# Fitting a two-helix minibinder to a VbhA antitoxin domain

This site on the Antitoxin VbhA domain-containing protein from Micrococcaceae poses a problem of mixed chemistry. Leucines, alanines and aromatic rings lie beside charged side chains and exposed backbone, so a binder must cover nonpolar surface without leaving polar groups stranded from water.

Target sequence: MSKILDLESRWPELFAGLGSQSRNAIVQAFVASWHEGWEPNREDVENLTNFVRGTYERAEYLRRAGALATQMLLK

Starting binder, 72 residues: SEEVERKLRELEEEKRAREREAGELFGRIGRRRVEESEGEEDAEEKLRQLRLDFRVVLSAIEIRKVHFLERQ

Predicted starting complex, target first:
């Protein structure tokens, strides 16, 4: 049996205000990347959940995603 | 190298075909990382990680639609 990525247990506060369908969609997107080597981290989950919740719009989401992608490429 | 440049071009084309703004952003990040990389193997690994981040970004807009429909 494969390992289980359980982001909601890890950072339950980041999923506040999201319904079950939204939570499942978010987790499945990260699970897909995780199976290919994405390293779980709080910052990526926070950015996506904030965007999905509507805390900010697409332009700010993309700006933050780009900044995080730049940080994740640095070793 | 030609292989790294080919992979970068593929990343840019894929992003433009699906989500133009995100594709332009992630293509620019990829080019910058190639310029700053410490060799071809380092550049290829960084581009692989960038593609993983891009997949989540492409999904994000659809996921937000699910949320707002769920709230209706």
């Amino acid at each position: 049996m494969s390992k289980i990525l359980d982001l909601e247990s890890r950072w339950p506060e980041l999923f506040a205000g999201l319904g079950s369908q939204s939570r499942n969609a978010i987790v499945q997107a990260f699970v897909a990347s995780w199976h290919e080597g994405w390293e779980p981290n709080r910052e990526d989950v926070e950015n996506l959940t904030n965007f999905v919740r509507g805390t900010y719009e697409r332009a700010e989401y993309l700006r933050r995603a780009g900044a995080l992608a730049t940080q994740m490429l640095l070793k | 190298s030609e292989e790294v440049e080919r992979k970068l071009r593929e990343l840019e084309e894929e992003k433009r075909a699906r989500e133009r703004e995100a594709g332009e952003l992630f293509g620019r990040i990829g080019r910058r990382r190639v310029e700053e990389s410490e060799g071809e193997e380092d550049a290829e690994e960084k581009l692989r990680q960038l593609r993983l981040d891009f997949r989540v970004v492409l999904s994000a807009i659809e996921i937000r639609k699910v949320h707002f429909l769920e709230r209706q």

All structures and binding outcomes here come from computation, and none is measured. Each mutant is built on the running best and compared with it. Mutations always belong to the binder, and target residues are labelled as such.

## The edges of the site and its tryptophan

When it comes to R33I, predicted binding gets far better. In binder helix 1, both arginine and isoleucine rest against target L73 and L74. Isoleucine probably suits these leucines because it covers them without bringing a charge along. Binder R32 also gains contact with target L74, and binder Q49 hydrogen-bonds to the backbone of target G37. R33I is carried forward.

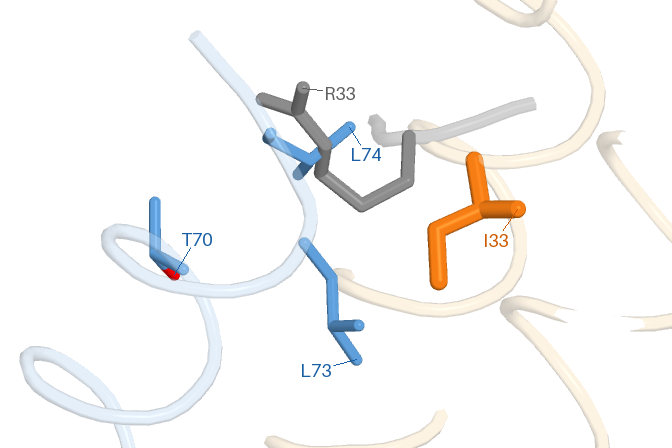
R33I is shown beside target T70, L73 and L74, with the old side chain gray, the new one orange and target residues blue. The close-ups each come from a single predicted structure, whose polar contacts are dashed; the text follows the consensus of the predictions, so the two can differ.

The D53L mutation leaves predicted affinity about the same. The helix 2 aspartate touches target W38 and lies near the like charge of target D44. Leucine removes that charge, keeps the tryptophan contact and adds target A69. The chemistry looks favorable, but small contacts lost elsewhere may offset it, and the mutation is not kept.

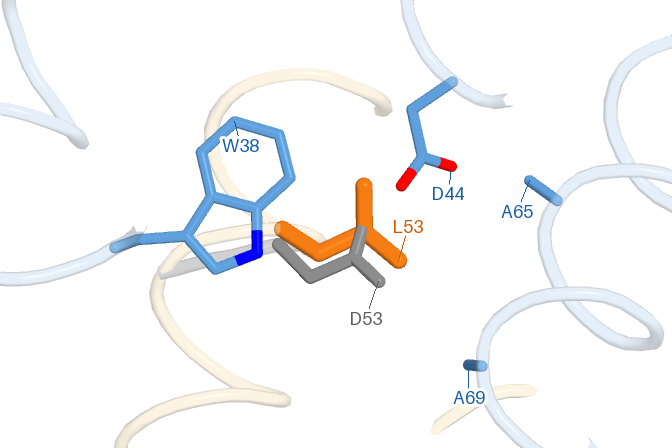
D53L is shown with target W38, D44, A65 and A69.

For E70G, the computed consequence is much worse binding. Near the end of helix 2, the glutamate hydrogen-bonds to the backbone of target S20, Q21 and S22, and to the S22 side chain. Glycine makes no lasting contact. A carboxylate suits the free backbone NH groups at the start of a helix, so losing this cap probably explains the drop. The glutamate stays.

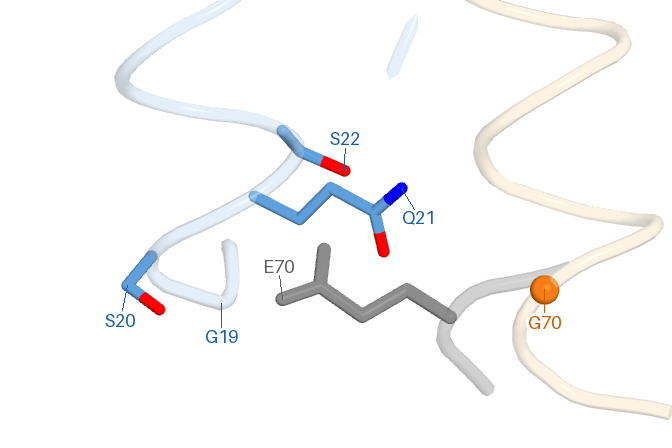
E70G is shown with target G19, S20, Q21 and S22.

## The surface around target R58 and L62

Following E21L+V57W+R64I, predicted binding is reduced. In helix 1, L21 trades a salt bridge to target R58 for contact with target A59 and L62. In helix 2, W57 meets target L62, A65 and G66 instead of Y61. Binder I64 still touches target F51 but lacks the arginine's backbone hydrogen bonds and its salt bridge to target E57. This mutant alone cannot apportion blame, and all three mutations are dropped.

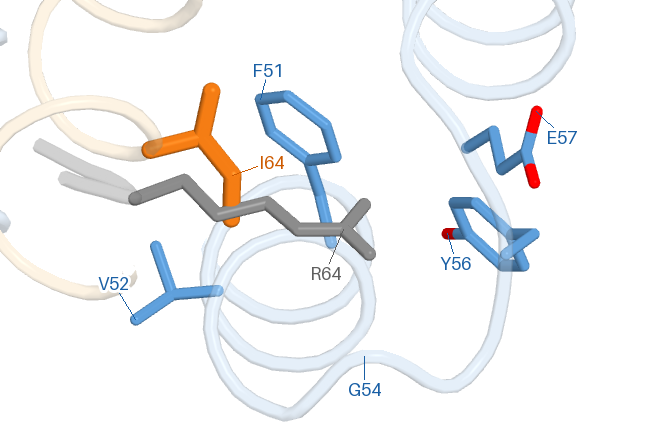
R64I is shown with target F51, V52, Y56 and E57.

The prediction for L25M places it level with the running best. Both side chains reach from helix 1 to target L62 and G66, so methionine seems to do the same nonpolar job. Leucine stays.

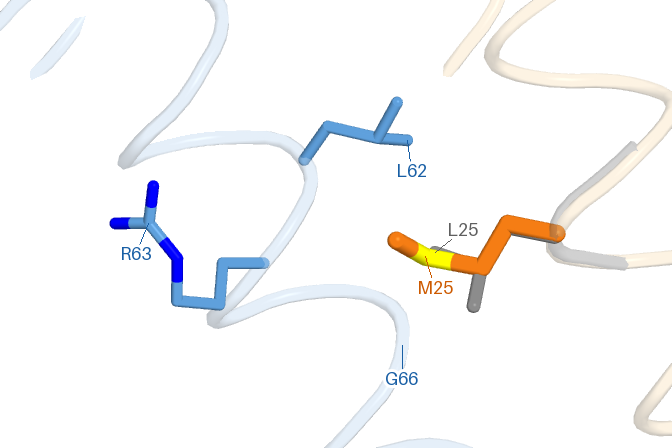
L25M is shown with target L62, R63 and G66.

When it comes to R18L+D53Q+F54Y, modelled binding gets far better. In helix 1, R18 touches target F51 and R58, putting two positive charges close together, whereas leucine lies uncharged against target R58 and Y61. Binder Q53 removes the negative charge near target D44, keeps target W38, adds target A69 and hydrogen-bonds to the backbone of target A65. Neither ring at binder position 54 holds a steady contact. Relief of charge repulsion is a plausible explanation, although no mutation is isolated and removing the charge with D53L did not help. All three join the running best.

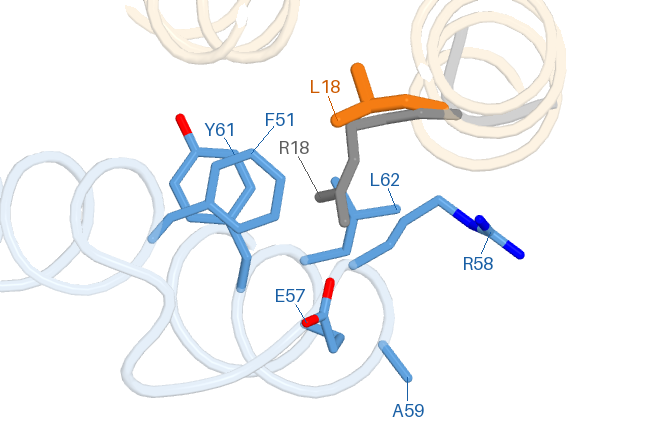
R18L is shown with target F51, R58, Y61 and L62.

## Around target L74 and W38

The E36R mutation spares predicted affinity. This helix 1 position touches target L74 with either charge, which fits a neighbor that has no charge to pair with. The running best is unchanged.

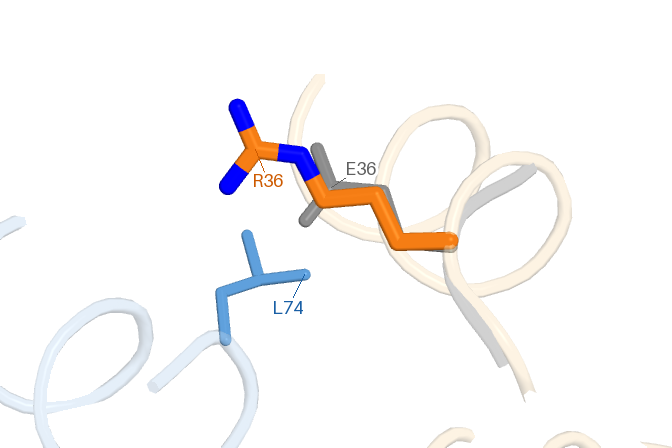
E36R is shown with target L74.

For R32N+L52T+V57F, the computed consequence is much worse binding. Binder N32 loses the arginine's contact with target L74, and binder I33 and E36 let go of that leucine too. In helix 2, T52 keeps target S33 and W38 but exchanges a backbone hydrogen bond to target S33 for a hydrogen bond to target E36. Binder F57 adds a backbone hydrogen bond to target Y61 and spreads onto target L62 and A65. Both mutants with a large ring at position 57 fare poorly, suggesting crowding, but neither isolates it. The set is dropped.

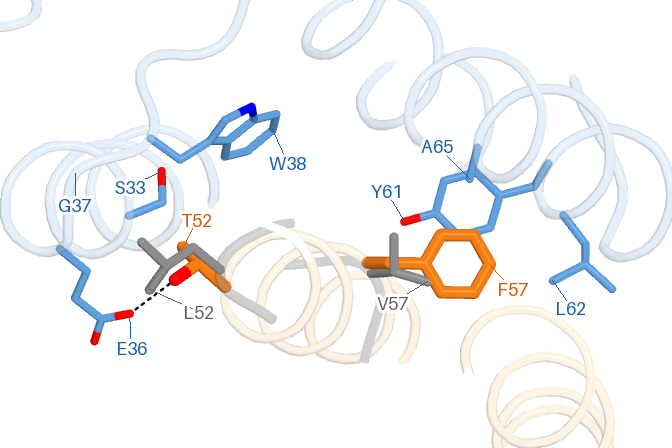
L52T and V57F are shown with target S33, E36, W38, Y61, L62 and A65.

Following Q53F, predicted binding is essentially unaltered. Phenylalanine keeps target W38 and A69 and also lies against target D44, A65, L68 and M72, but it forfeits the glutamine's hydrogen bond. Broader packing may simply balance that loss. Glutamine stays.

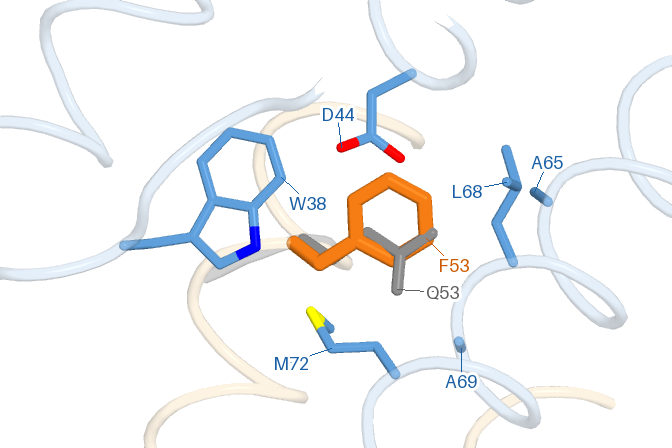
Q53F is shown with target W38, D44, A65, L68, A69 and M72.

Modelling places E36W level with the running best. Where glutamate rests on target L74, tryptophan only grazes it, so the large ring apparently finds little to cover. It is not kept.

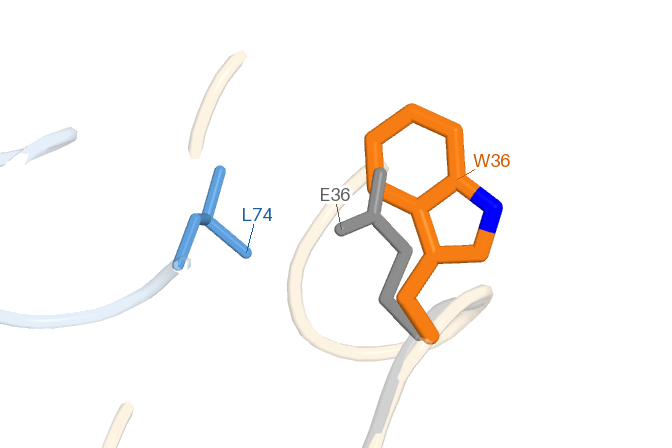
E36W is shown with target L74.

## The C-terminal stretch of binder helix 2

When it comes to A22Y+E36M+E70T, predicted binding gets worse. In helix 1, Y22 turns a glancing contact with target L62 into packing against target L62 and A65, while M36 stays on target L74. Binder T70 touches target Q21 but loses all the glutamate's hydrogen bonds. Given E70G, the missing cap is the likeliest cause, though the other mutations may contribute. None is retained.

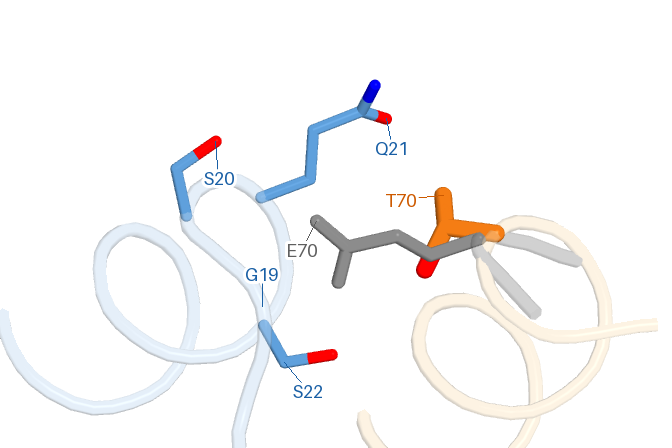
E70T is shown with target G19, S20, Q21 and S22.

The R64V mutation leaves computed affinity about where it was. Arginine forms a salt bridge with target E57 and hydrogen-bonds to the backbone of target F51 and Y56. Valine preserves only the packing against target F51 and V52. Those polar bonds may earn little more than they cost in displaced water. With no gain, arginine stays.

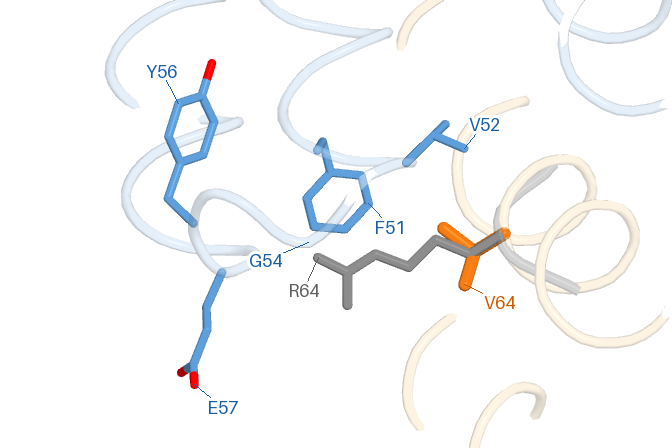
R64V is shown with target F51, V52, Y56 and E57.

For I63L+V66N+H67L, the prediction is that binding holds. Binder L63 keeps target A25, I26 and V52 and adds target L48. Binder N66 only brushes the surface, where valine rested on target Q21 and A25. Binder L67 keeps target V52 and swaps a hydrogen bond to target S22 for contact with target L18. The effects may be small or may cancel, and the set is not adopted.

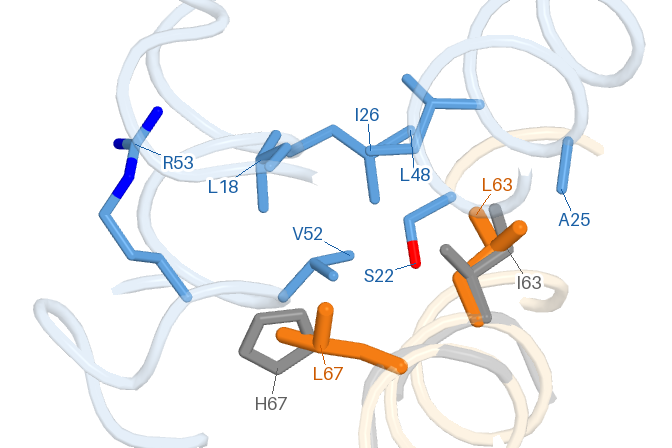
I63L and H67L are shown with target L18, S22, A25, I26, L48 and V52.

## Along both binder helices

Following A17V, modelled binding is about the same. Either helix 1 side chain touches target R58, and binder L18 loses contact with target Y61. The extra bulk finds no new partner, and alanine stays.

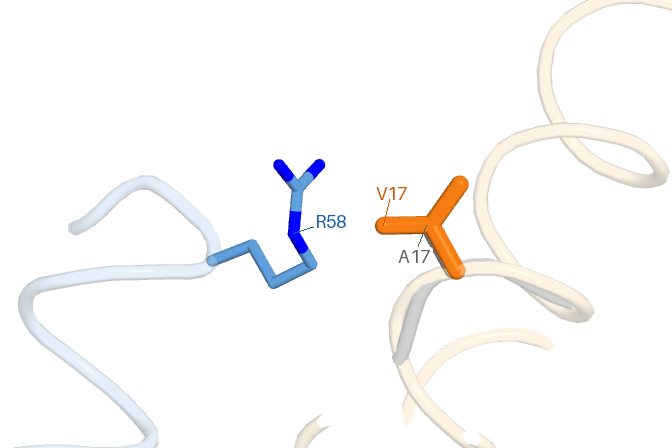
A17V is shown with target R58.

The prediction for L25M, now alongside R18L+D53Q+F54Y, again places it level with the running best. Methionine reaches target A65 as well as L62 and G66, but the added contact brings no evident benefit. Leucine remains.

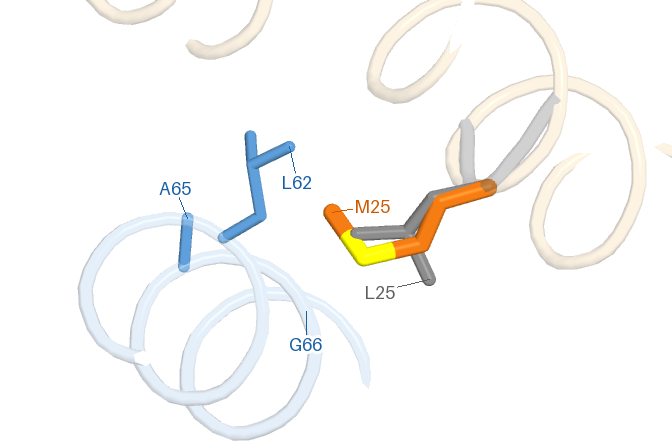
L25M is shown with target L62, A65 and G66.

When it comes to V66E, predicted binding stays where it was. Valine's packing against target Q21 and A25 gives way to faint contact with target Q21, S22 and A25, suggesting that this position contributes little. The mutation is not kept.

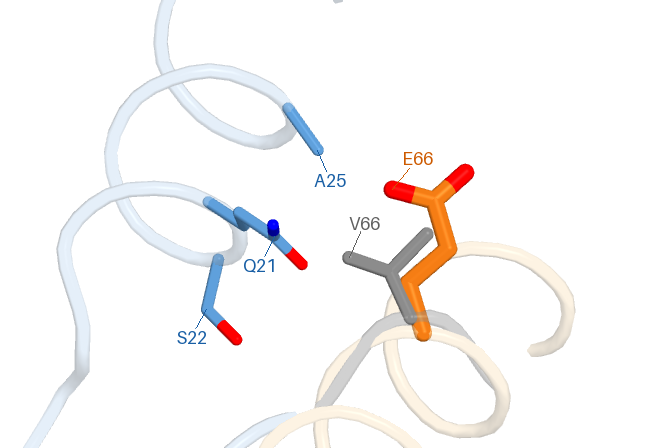
V66E is shown with target Q21, S22 and A25.

The R64F mutation spares modelled affinity. Of the arginine's partners, phenylalanine keeps only target V52, and it is not adopted. Together with R64V, this suggests that the polar bonds here are dispensable, and that the drop with E21L+V57W+R64I more likely involves position 21 or 57.

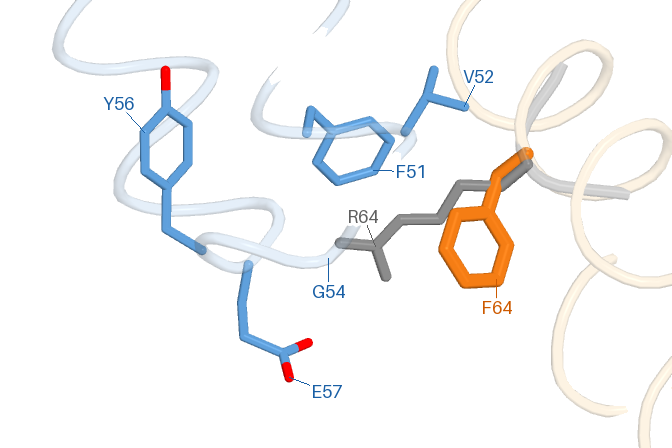
R64F is shown with target F51, V52, Y56 and E57.

For R55T, the computed result is that binding holds. The helix 2 arginine pairs with target E36, while threonine merely skims target S33. Water may compensate for the broken salt bridge. Arginine stays.

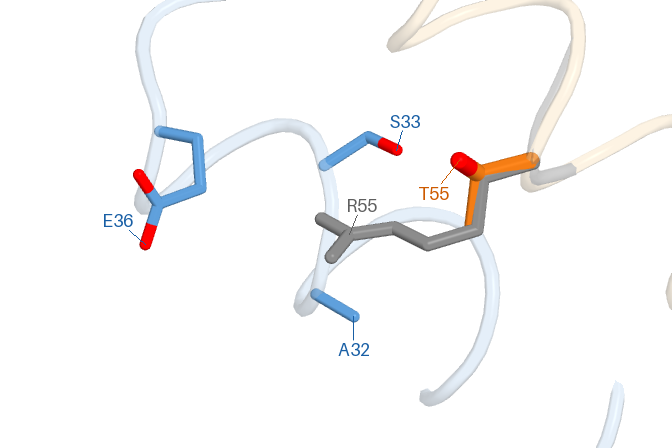
R55T is shown with target A32, S33 and E36.

Following E36L, predicted binding is essentially unaltered. Leucine touches target L74 more lightly than glutamate does. As with tryptophan, a nonpolar side chain here seems poorly placed to extend the interface, and it is not kept.

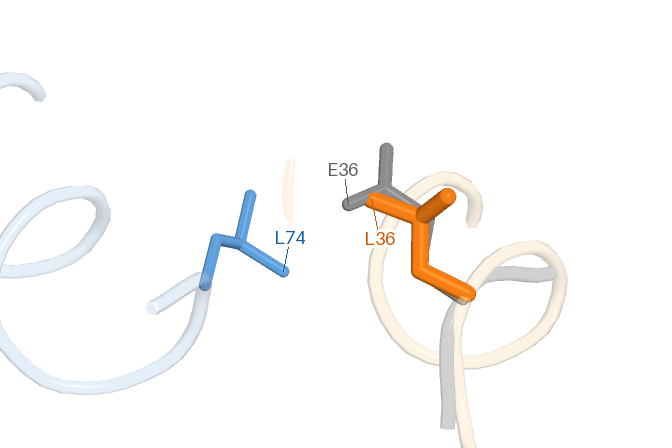
E36L is shown with target L74.

## The whole interface

The best design overall carries R18L+R33I+D53Q+F54Y. It ranks far above the start in predicted binding, and its interface is modelled with confidence.

Its sequence: SEEVERKLRELEEEKRALEREAGELFGRIGRRIVEESEGEEDAEEKLRQLRLQYRVVLSAIEIRKVHFLERQ

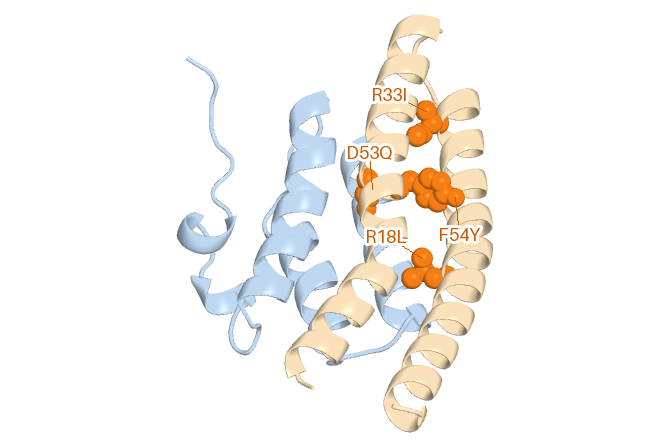
The final complex is shown with the target pale blue, the binder pale orange and side chains that differ from the start as orange spheres.

The predictions most clearly favor two binder features: a nonpolar side chain such as isoleucine at 33, against target L73 and L74, and a glutamate at 70, capping the helix at target S20 to S22. They also favor leucine at 18, glutamine at 53 and tyrosine at 54 as a set, which removes like charges near target R58 and D44. Between the ends, binder L25, L52, V56, V57, A60 and I63 supply nonpolar packing, though their individual worth is not established.

Binder positions 17, 36, 55, 64 and 66 tolerate the single substitutions tried, even those that break salt bridges. The predictions argue against giving up the glutamate cap or placing arginine at 33 and, less certainly, against large rings at 57 or changing R32 and L52 along with it.